# Substitutions in a minibinder against a Methanobrevibacter smithii deformylase

The target was 2-amino-5-formylamino-6-ribosylaminopyrimidin-4(3H)-one 5'-monophosphate deformylase from Methanobrevibacter smithii.

Target sequence: MAELRYRAGKIKNPRVHKIGVIALGSHLENHGPALPIDTDAKIGAHIAFQASLESGAKFLGIVFPAYELDEIDHGVHVSLDELKANVISTLNSAKKYLDIEKVVIVNSHGGNIPLMTELYDIEDKTDLTIIFNNKIISTEGPHGGSGELSMAKVLGIINEAEIENQTDLSKYEEVGLYGFKQARENDPNIEEGARDVEENGVYVDEVYGKQLFDLAINSVVFDIEKLLDF

Starting 64-residue minibinder: SMKEEVKELMKQVEEHFEEGKLSKDMRDRLMELLEKASELVDKGEDEEKAIKILKFVLRILEFL

A model of the two together, with the target as the first chain:
Amino acid sequence: MAELRYRAGKIKNPRVHKIGVIALGSHLENHGPALPIDTDAKIGAHIAFQASLESGAKFLGIVFPAYELDEIDHGVHVSLDELKANVISTLNSAKKYLDIEKVVIVNSHGGNIPLMTELYDIEDKTDLTIIFNNKIISTEGPHGGSGELSMAKVLGIINEAEIENQTDLSKYEEVGLYGFKQARENDPNIEEGARDVEENGVYVDEVYGKQLFDLAINSVVFDIEKLLDF
Amino acid sequence: SMKEEVKELMKQVEEHFEEGKLSKDMRDRLMELLEKASELVDKGEDEEKAIKILKFVLRILEFL
């Protein structure tokens, strides 16, 4: 095995080389006709990558599989146990070869939130200190809505010709999770998002998309800085 | 006492759920996690793990 020059390149803070940043999203979810099935993955990866550039933390890429509740069936998902196993395997590899001690997980997919209840065990099995960052989830608004459309505009992944069709909720019922009645009944935030899309529609605003990215990236950088003090 | 801390966090989980701050799935998962912590406290085993569980539940509630 080659001897790697781990400290090569610009070093902003000597301790930051022990910190990794990894995205957790979804590659396989419908987001209406204007957004690709890997919207979550691209948003999460962009946030994690930019935060790594600003802080100097090691960028670990993005985890491919994602979890989602059975009552929300707009994509292809694995079990929570499978997601957890994948995260542990990836982090153990990163720890072994990069000698990281701490990780920020940048989550851009709401279905992954239950993984937070497994973090104590993930820390045990990886011997890592983990911060799970959900800032973009708590800020972007409903699924396939204005926040994601606006960020997708910034990334250049929006299908402009389909924006006017995004709120055809009888056809694209995943938008706002509008058609998933059990999920709406079980989660007031989902119900609020579905009603918002139905009542107010959606819009695309590149300035808003940049603001959302700035907010989320700064939140991740703050978490990285918190880990430096820990 | 740690028994009282577990009971207090269980109460907070229920309050967050009643206030609409928590999905049913997350409420159920957090209660299962706290039941695990309660079990560890009752047996007097692995106190460090029980404390870690309580810290993670508190962190999740503060995020929401």
């Amino acid at each position: 095995m080659a001897e790697l020059r781990y400290r090569a390149g610009k070093i902003k803070n000597p301790r930051v080389h022990k910190i990794g940043v990894i995205a957790l999203g979804s590659h396989l979810e419908n987001h209406g006709p204007a957004l690709p099935i890997d919207t979550d993955a691209k948003i999460g990866a962009h946030i994690a990558f930019q935060a790594s550039l600003e802080s100097g933390a090691k960028f670990l890429g993005i985890v491919f599989p994602a979890y989602e509740l059975d009552e929300i069936d707009h994509g292809v998902h694995v079990s929570l146990d499978e997601l957890k196993a994948n995260v542990i395997s990836t982090l153990n590899s990163a720890k072994k070869y990069l000698d990281i001690e701490k990780v920020v997980i940048v989550n851009s997919h709401g279905g992954n939130i239950p993984l937070m209840t497994e973090l104590y065990d993930i820390e045990d099995k990886t011997d890592l200190t983990i911060i799970f960052n959900n800032k973009i989830i708590s800020t972007e608004g409903p699924h396939g809505g204005s926040g994601e459309l606006s960020m997708a505009k910034v990334l250049g992944i929006i299908n402009e010709a389909e924006i006017e069709n995004q709120t055809d909720l009888s056809k694209y019922e995943e938008v706002g999770l509008y058609g998933f009645k059990q999920a709406r009944e079980n989660d007031p935030n989902i119900e609020e998002g579905a009603r918002d899309v139905e009542e107010n529609g959606v819009y695309v605003d590149e300035v808003y998309g940049k603001q959302l990215f700035d907010l989320a990236i700064n939140s991740v950088v703050f978490d990285i800085e918190k880990l430096l003090d820990f | 006492s740690m028994k009282e801390e577990v009971k207090e966090l269980m109460k907070q989980v229920e309050e967050h759920f009643e206030e609409g701050k928590l999905s049913k799935d997350m409420r159920d998962r957090l209660m299962e996690l706290l039941e695990k912590a309660s079990e560890l406290v009752d047996k007097g085993e692995d106190e460090e793990k029980a404390i870690k569980i309580l810290k993670f539940v508190l962190r999740i509630l503060e995020f929401l």

The site centered on a helical stretch of the target from I113 to D124, offering nonpolar surface at I113, P114, M116, L119 and Y120 alongside acidic side chains. Target loops bearing Y67, L69 and D187 lay nearby. The binder approached with helices 2 and 3.

All effects came from comparing how predicted interfaces scored, so structures and outcomes alike were computed, not measured.

## 1. F56N/I60V

The first mutant put F56N/I60V into helix 3, and predicted binding was far stronger than at the start. Binder F56 had rested against target L119, Y120 and E123. N56 still touched target Y120 and also hydrogen-bonded to the backbone of target M116, T117 and Y120. The smaller V60 kept target M116 but lost T117, while binder R59 gained packing on target L119 and a salt bridge to E123.

A short amide probably suited this helix surface better than a bulky ring, although the two substitutions were not separated. This mutant became the running best.

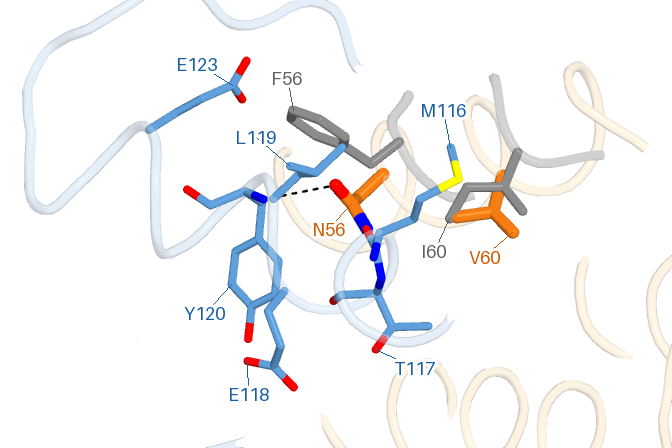
F56N/I60V beside target M116, T117, Y120 and E123, with old side chains gray, new ones orange and target residues blue. The close-ups each come from a single predicted structure, whose polar contacts are dashed; the discussion ignores those that don't recur across predictions.

## 2. S1G/E8I/D25E/L64F

With S1G/E8I/D25E/L64F, computed binding went up slightly. In helix 2, D25 had touched only target L69; E25, one methylene longer, hydrogen-bonded to target Y67 and lay against Y67, L69 and P114. At the C terminus, F64 reached target I113, where leucine had found no steady partner. Positions 1 and 8 stayed off the interface, making the other two the likelier contributors. All four were carried forward.

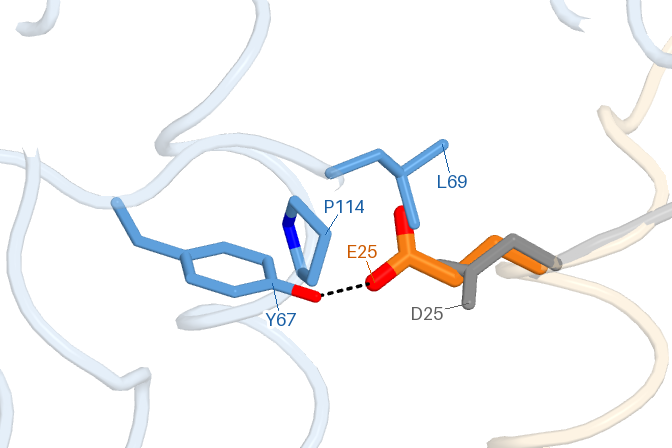
D25E with target Y67, L69 and P114.

## 3. K3R/E48D/L58A

K3R/E48D/L58A left predicted binding about the same. None of these positions, in helices 1 and 3, engaged the target before or after, and a new contact between binder K52 and target D124 brought no evident benefit. The running best was retained.

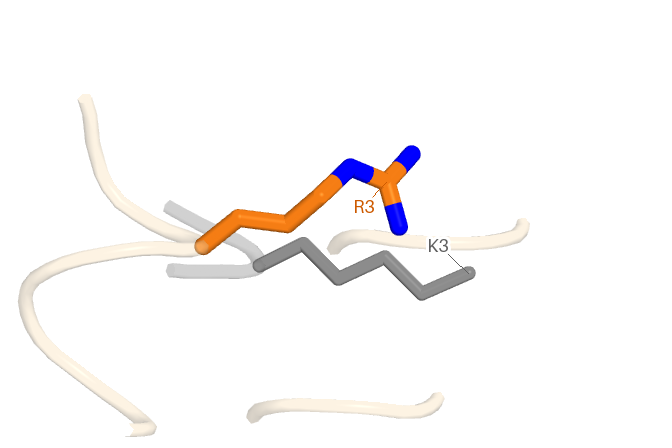
K3R, with no target residue near enough to draw.

## 4. E25D/K36M/N56Q

The combination E25D/K36M/N56Q was computed to be highly unfavorable and was dropped. D25 lost target Y67 and P114, and M36 could not replace the lysine's hydrogen bond to target Y120. Q56 bonded to the backbone of target M116 and Y120 but no longer T117. The longer amide may have fitted the helix less well, but with hydrogen bonds lost at all three positions, no single cause stood out.

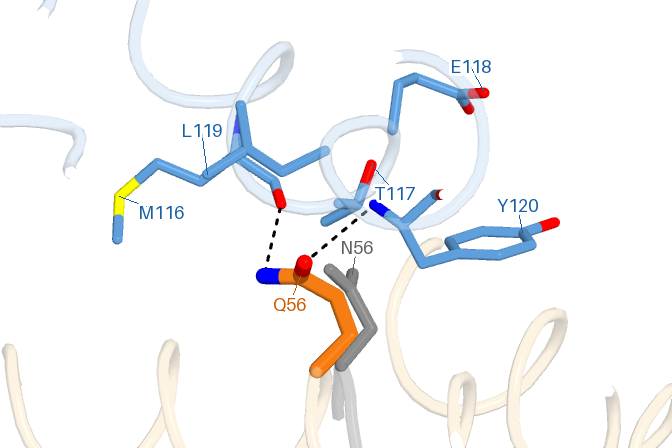
N56Q against target residues M116 through Y120.

## 5. S23R/E25L/M26Y/F63E

For S23R/E25L/M26Y/F63E, predicted binding was weaker. Loop residue R23 formed salt bridges with target E71 and D187, Y26 kept the methionine's partners, and E63 hydrogen-bonded to target N134. However, binder positions 25 and 29 both lost their hydrogen bonds to target Y67, and binder K24 let go of target N186. The new polar contacts apparently did not make up for the old ones, and the mutant was set aside.

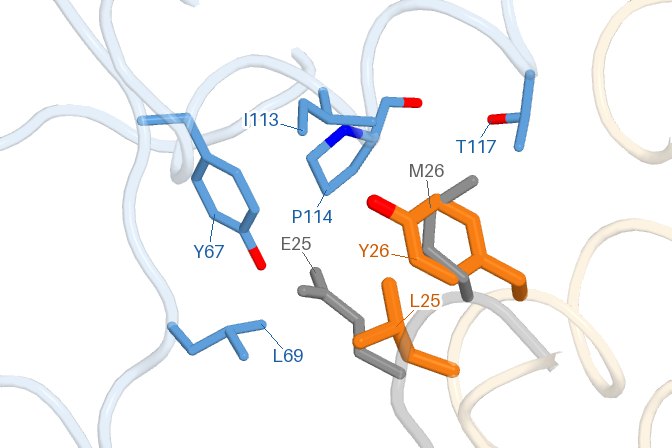
M26Y and E25L near target Y67, L69, I113, P114 and T117.

## 6. L30K/N56Y/F63Y

L30K/N56Y/F63Y was predicted to destabilize the complex severely and was not kept. The binder could not be placed reliably, so its new contacts were unknown. Plausibly, a charge was unwelcome where L30 had met target T117, or tyrosine was too large to reproduce the backbone bonds of N56.

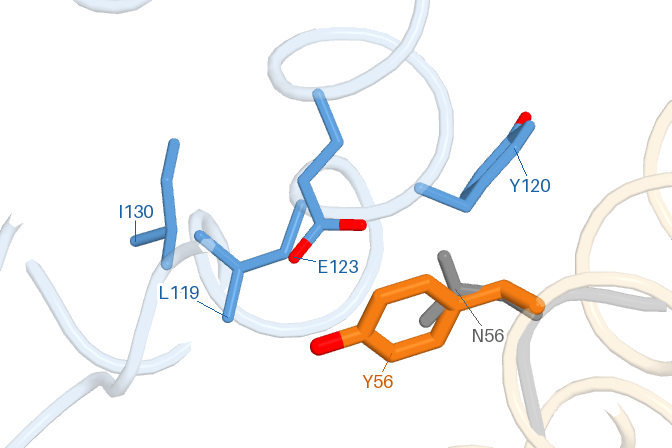
N56Y with target L119, Y120, E123 and I130, the old binder overlaid on the new pose.

## 7. K36E/E39S

The helix 2 pair K36E/E39S scored about level with the running best, which stood. E36 only grazed target Y120, to which lysine had hydrogen-bonded, and position 39 had no lasting contact either way. That hydrogen bond therefore seemed dispensable.

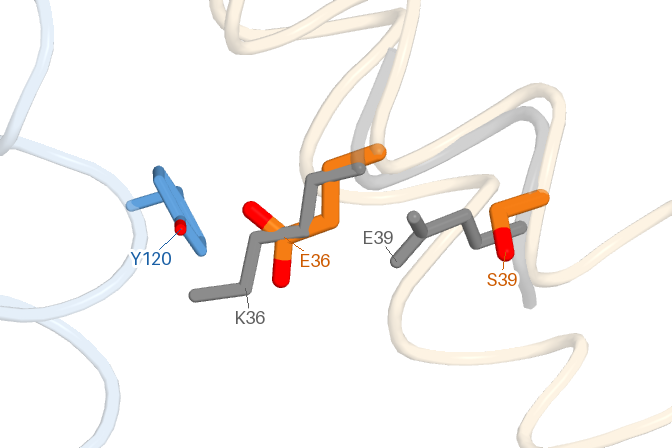
K36E/E39S with target Y120.

## 8. E25L/L33W/I53M

After E25L/L33W/I53M, computed binding hardly moved. Binder L33 had lain against target T117 and Y120; W33 hydrogen-bonded to target E118 and the T117 backbone, and extended to D121. M53 stayed on target Y120, and binder R29 gained a salt bridge to target D81. Meanwhile, the bond from position 25 to target Y67 disappeared, as did contacts with target N186 and D187. Gains and losses may have cancelled, and nothing was carried forward.

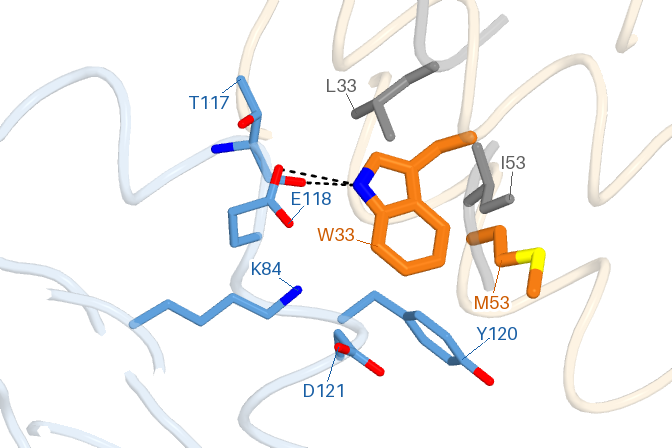
L33W and I53M among target K84, T117, E118, Y120 and D121.

## 9. K24Y/L33Y/K52Y/F63Y

Four tyrosines, K24Y/L33Y/K52Y/F63Y, gave a mutant far inferior by the score. Y33 hydrogen-bonded to target E118, Y52 traded a salt bridge with target D124 for a hydrogen bond to E123, and Y63 moved from target M116 to I113 and N134. The binder shifted as a whole, losing its contacts from positions 23 to 25 to target D187, N186, L69 and P114. The added bulk may have drawn it off those residues. The running best was unchanged.

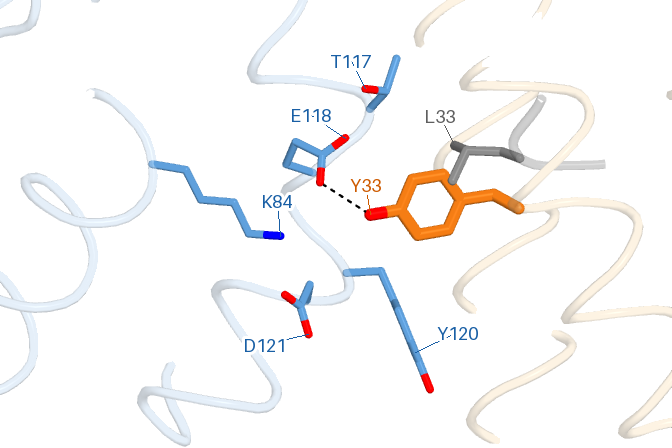
L33Y with target K84, T117, E118, Y120 and D121.

## 10. M26I/K52R/V60H

M26I/K52R/V60H sent computed binding sharply down and was discarded. The branched I26 held target I113 and P114 but lacked methionine's reach to T117. R52 kept the salt bridge to target D124 while leaving Y120, and H60 set a polar ring against target M116 and T117. Hydrogen bonds from binder K24 and R29 to target N186 and Y67 also vanished, suggesting that helix 2 sat less well.

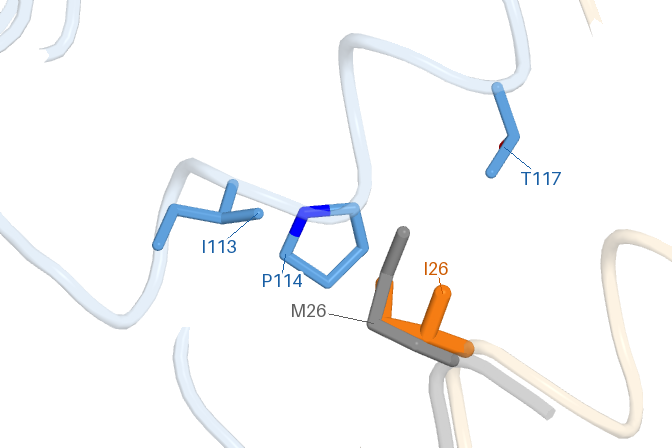
M26I beside target I113, P114 and T117.

## 11. E5R/L30M/E47L/E48D

E5R/L30M/E47L/E48D was computed to be roughly neutral and was not adopted. Only position 30 met the interface, where methionine brushed target T117 more lightly than leucine had. Close packing there did not appear essential, at least with another nonpolar side chain.

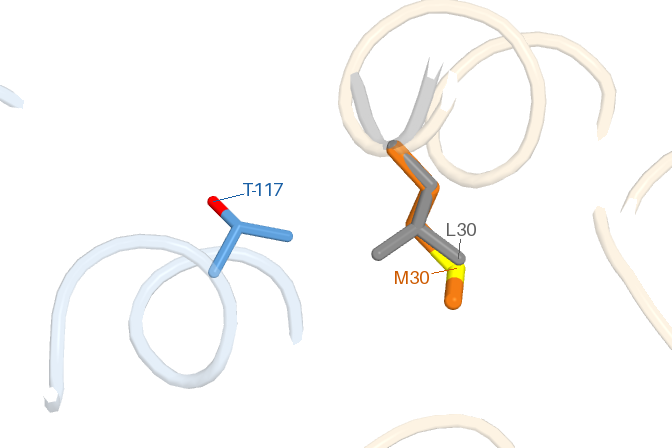
L30M next to target T117.

## 12. K24T/N56I

With K24T/N56I, predicted binding weakened. T24 preserved the hydrogen bond to target N186, as a bond between backbones allows. I56 touched target L119 but had no amide to bond with the target helix, and binder M26 slipped off target I113 and T117. Position 56 was thus the more probable cause. The running best kept its asparagine and lysine.

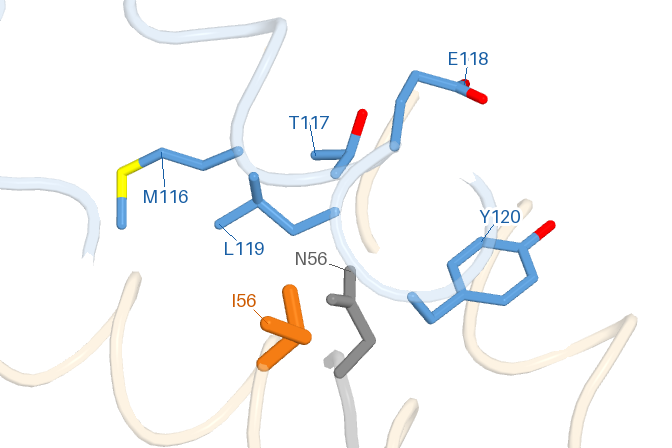
N56I facing target residues M116 through Y120.

## 13. Q12G/E32D/E62P/F63D

Q12G/E32D/E62P/F63D made no appreciable difference to computed binding, and the running best stayed. D63 gave up the phenylalanine's contact with target M116, so that ring seemed to add little. The other positions had no steady partners. Glycine and proline usually weaken helices, a cost this comparison might not have captured.

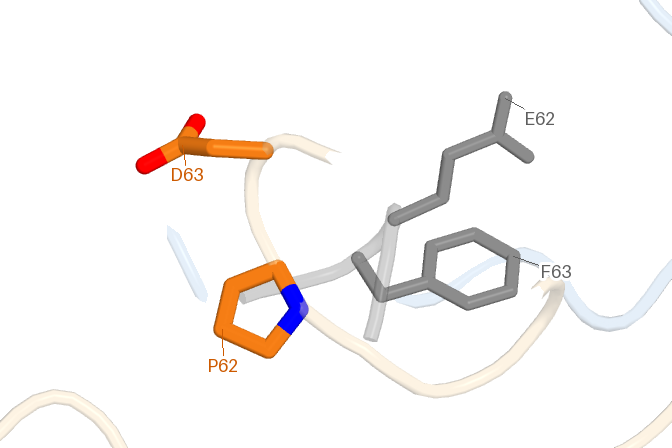
F63D and E62P, the old binder overlaid on the new pose, with no target residue close enough to draw.

## 14. E39S/E62A/F63A

The mutant E39S/E62A/F63A was slightly superior by the score and became the running best. Positions 39 and 62 remained out of contact. A63 scarcely reached target M116, but binder F64 now settled against that methionine. Removing one ring may have made room for its neighbor, though losing two negative charges opposite an acidic site could also have helped.

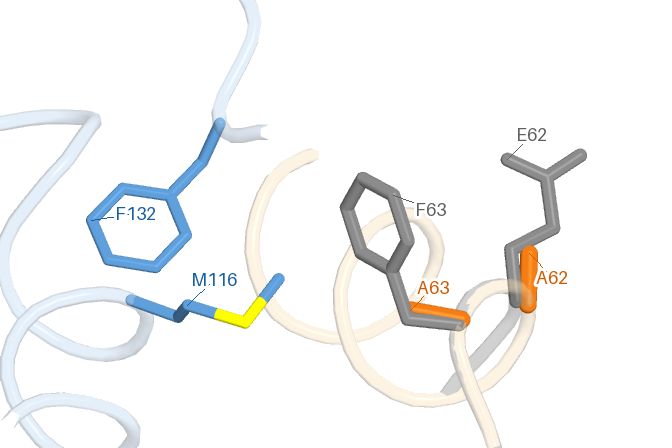
F63A and E62A with target M116 and F132.

## 15. K24F/E25L/L33D

Under K24F/E25L/L33D, all in helix 2, predicted binding became much weaker. F24 lost target N186, and L25 touched target Y67 without a hydrogen bond. D33 surrendered most of the leucine's packing on target T117 and Y120, and its charge may have been repelled by target E118. Binder R29 swapped target Y67 for salt bridges with D81 and E118, while binder N56 lost its bond to target M116. None of the three substitutions was kept.

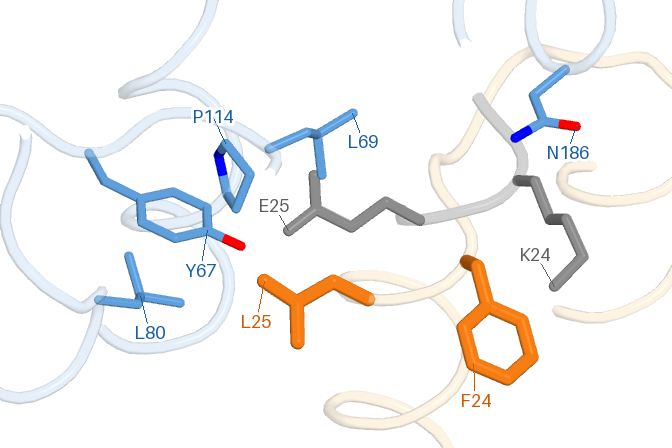
E25L and K24F with target Y67, L69, L80, P114 and N186.

## 16. K24Q/V60I/F64V

K24Q/V60I/F64V was predicted neither to stabilize nor to destabilize the complex noticeably. Q24 only skimmed target N186, and V64 lost the ring's contacts with target I113 and M116. I60 added target T117, which perhaps compensated, or the lost contacts may have been minor. The running best held.

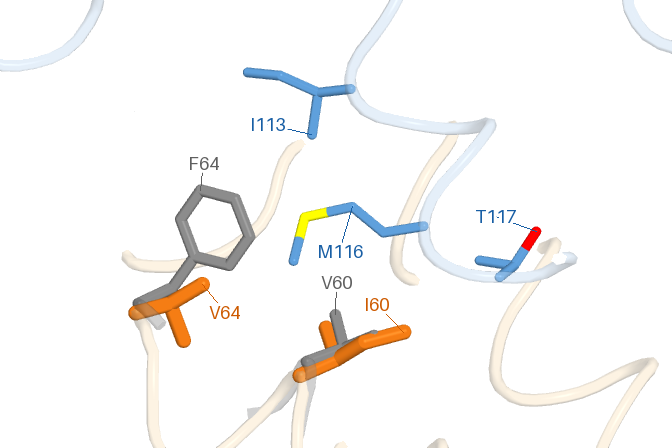
V60I and F64V near target I113, M116 and T117.

## 17. Q12E/D28E/K36E/V60I

Q12E/D28E/K36E/V60I left computed binding essentially unchanged and was not carried forward. I60 again added target T117, while binder F64 lost target I113. Positions 12 and 28 were off the interface, and 36 remained marginal. The repeated tolerance of isoleucine at 60 suggested that the first mutant's gain had come mainly from F56N.

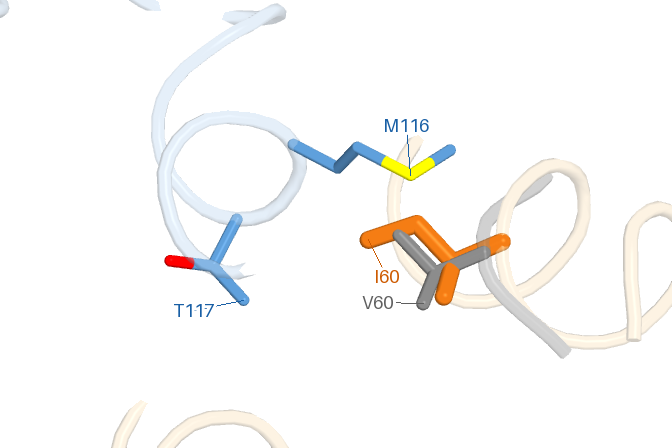
V60I against target M116 and T117.

## 18. R29E/K52H

R29E/K52H was computed to be strongly unfavorable and was rejected. No trustworthy arrangement of the complex emerged, leaving only the old contacts to reason from. Binder R29 had hydrogen-bonded to target Y67 and touched L80; binder K52 had lain along target Y120 and paired with D124. Reversing one positive charge and largely removing another probably suited the acidic surface poorly.

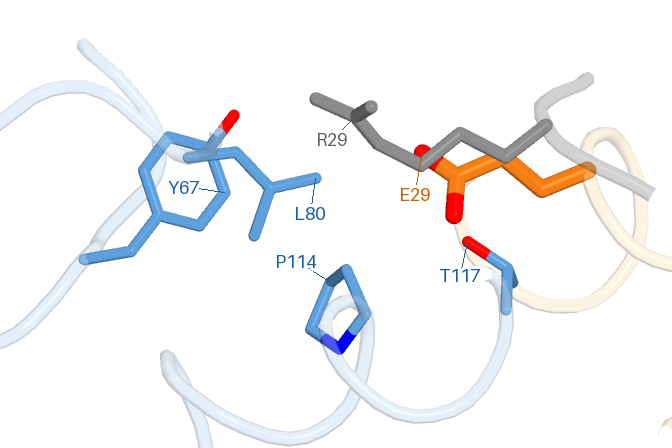
R29E with target Y67, L80, P114 and T117.

## The final design and what the predictions favor

Mutant 14 was the overall best, with predicted binding far stronger than at the start and a confidently modelled interface. It carried S1G/E8I/D25E/E39S/F56N/I60V/E62A/F63A/L64F.

Final sequence: GMKEEVKILMKQVEEHFEEGKLSKEMRDRLMELLEKASSLVDKGEDEEKAIKILKNVLRVLAAF

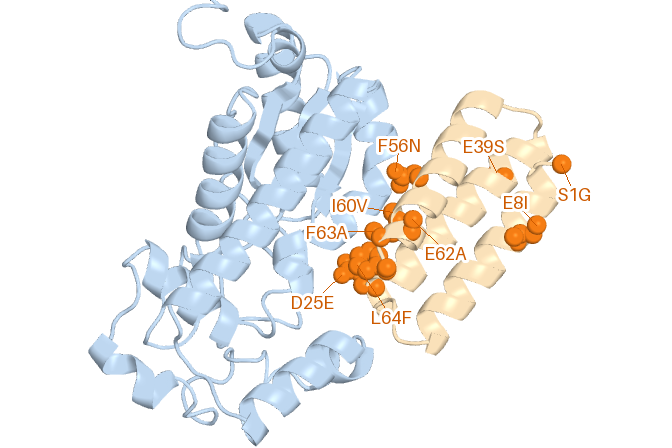
The final complex, with the target pale blue, the binder pale orange and side chains that differ from the start as orange spheres.

The predictions most clearly favored asparagine at binder position 56, bonding to the backbone of target M116, T117 and Y120. Designs with phenylalanine, tyrosine, isoleucine or glutamine there all fared worse, though each also differed elsewhere. Around it, nonpolar M26, L30, L33, I53, V60 and F64 covered the target helix from I113 to Y120. Position 60 accepted valine or isoleucine, and alanine sufficed at 63.

At the edges, the favored design paired binder K52 and R59 with target D124 and E123, bonded binder E25 and R29 to target Y67, and held the backbone of position 24 against target N186. Position 36 and the noncontacting positions tested mattered little. The predictions argued against combinations that put charge at 30 or 33, removed the basic residues at 29 and 52, or introduced bulky rings whose new contacts came at the expense of target Y67 and N186.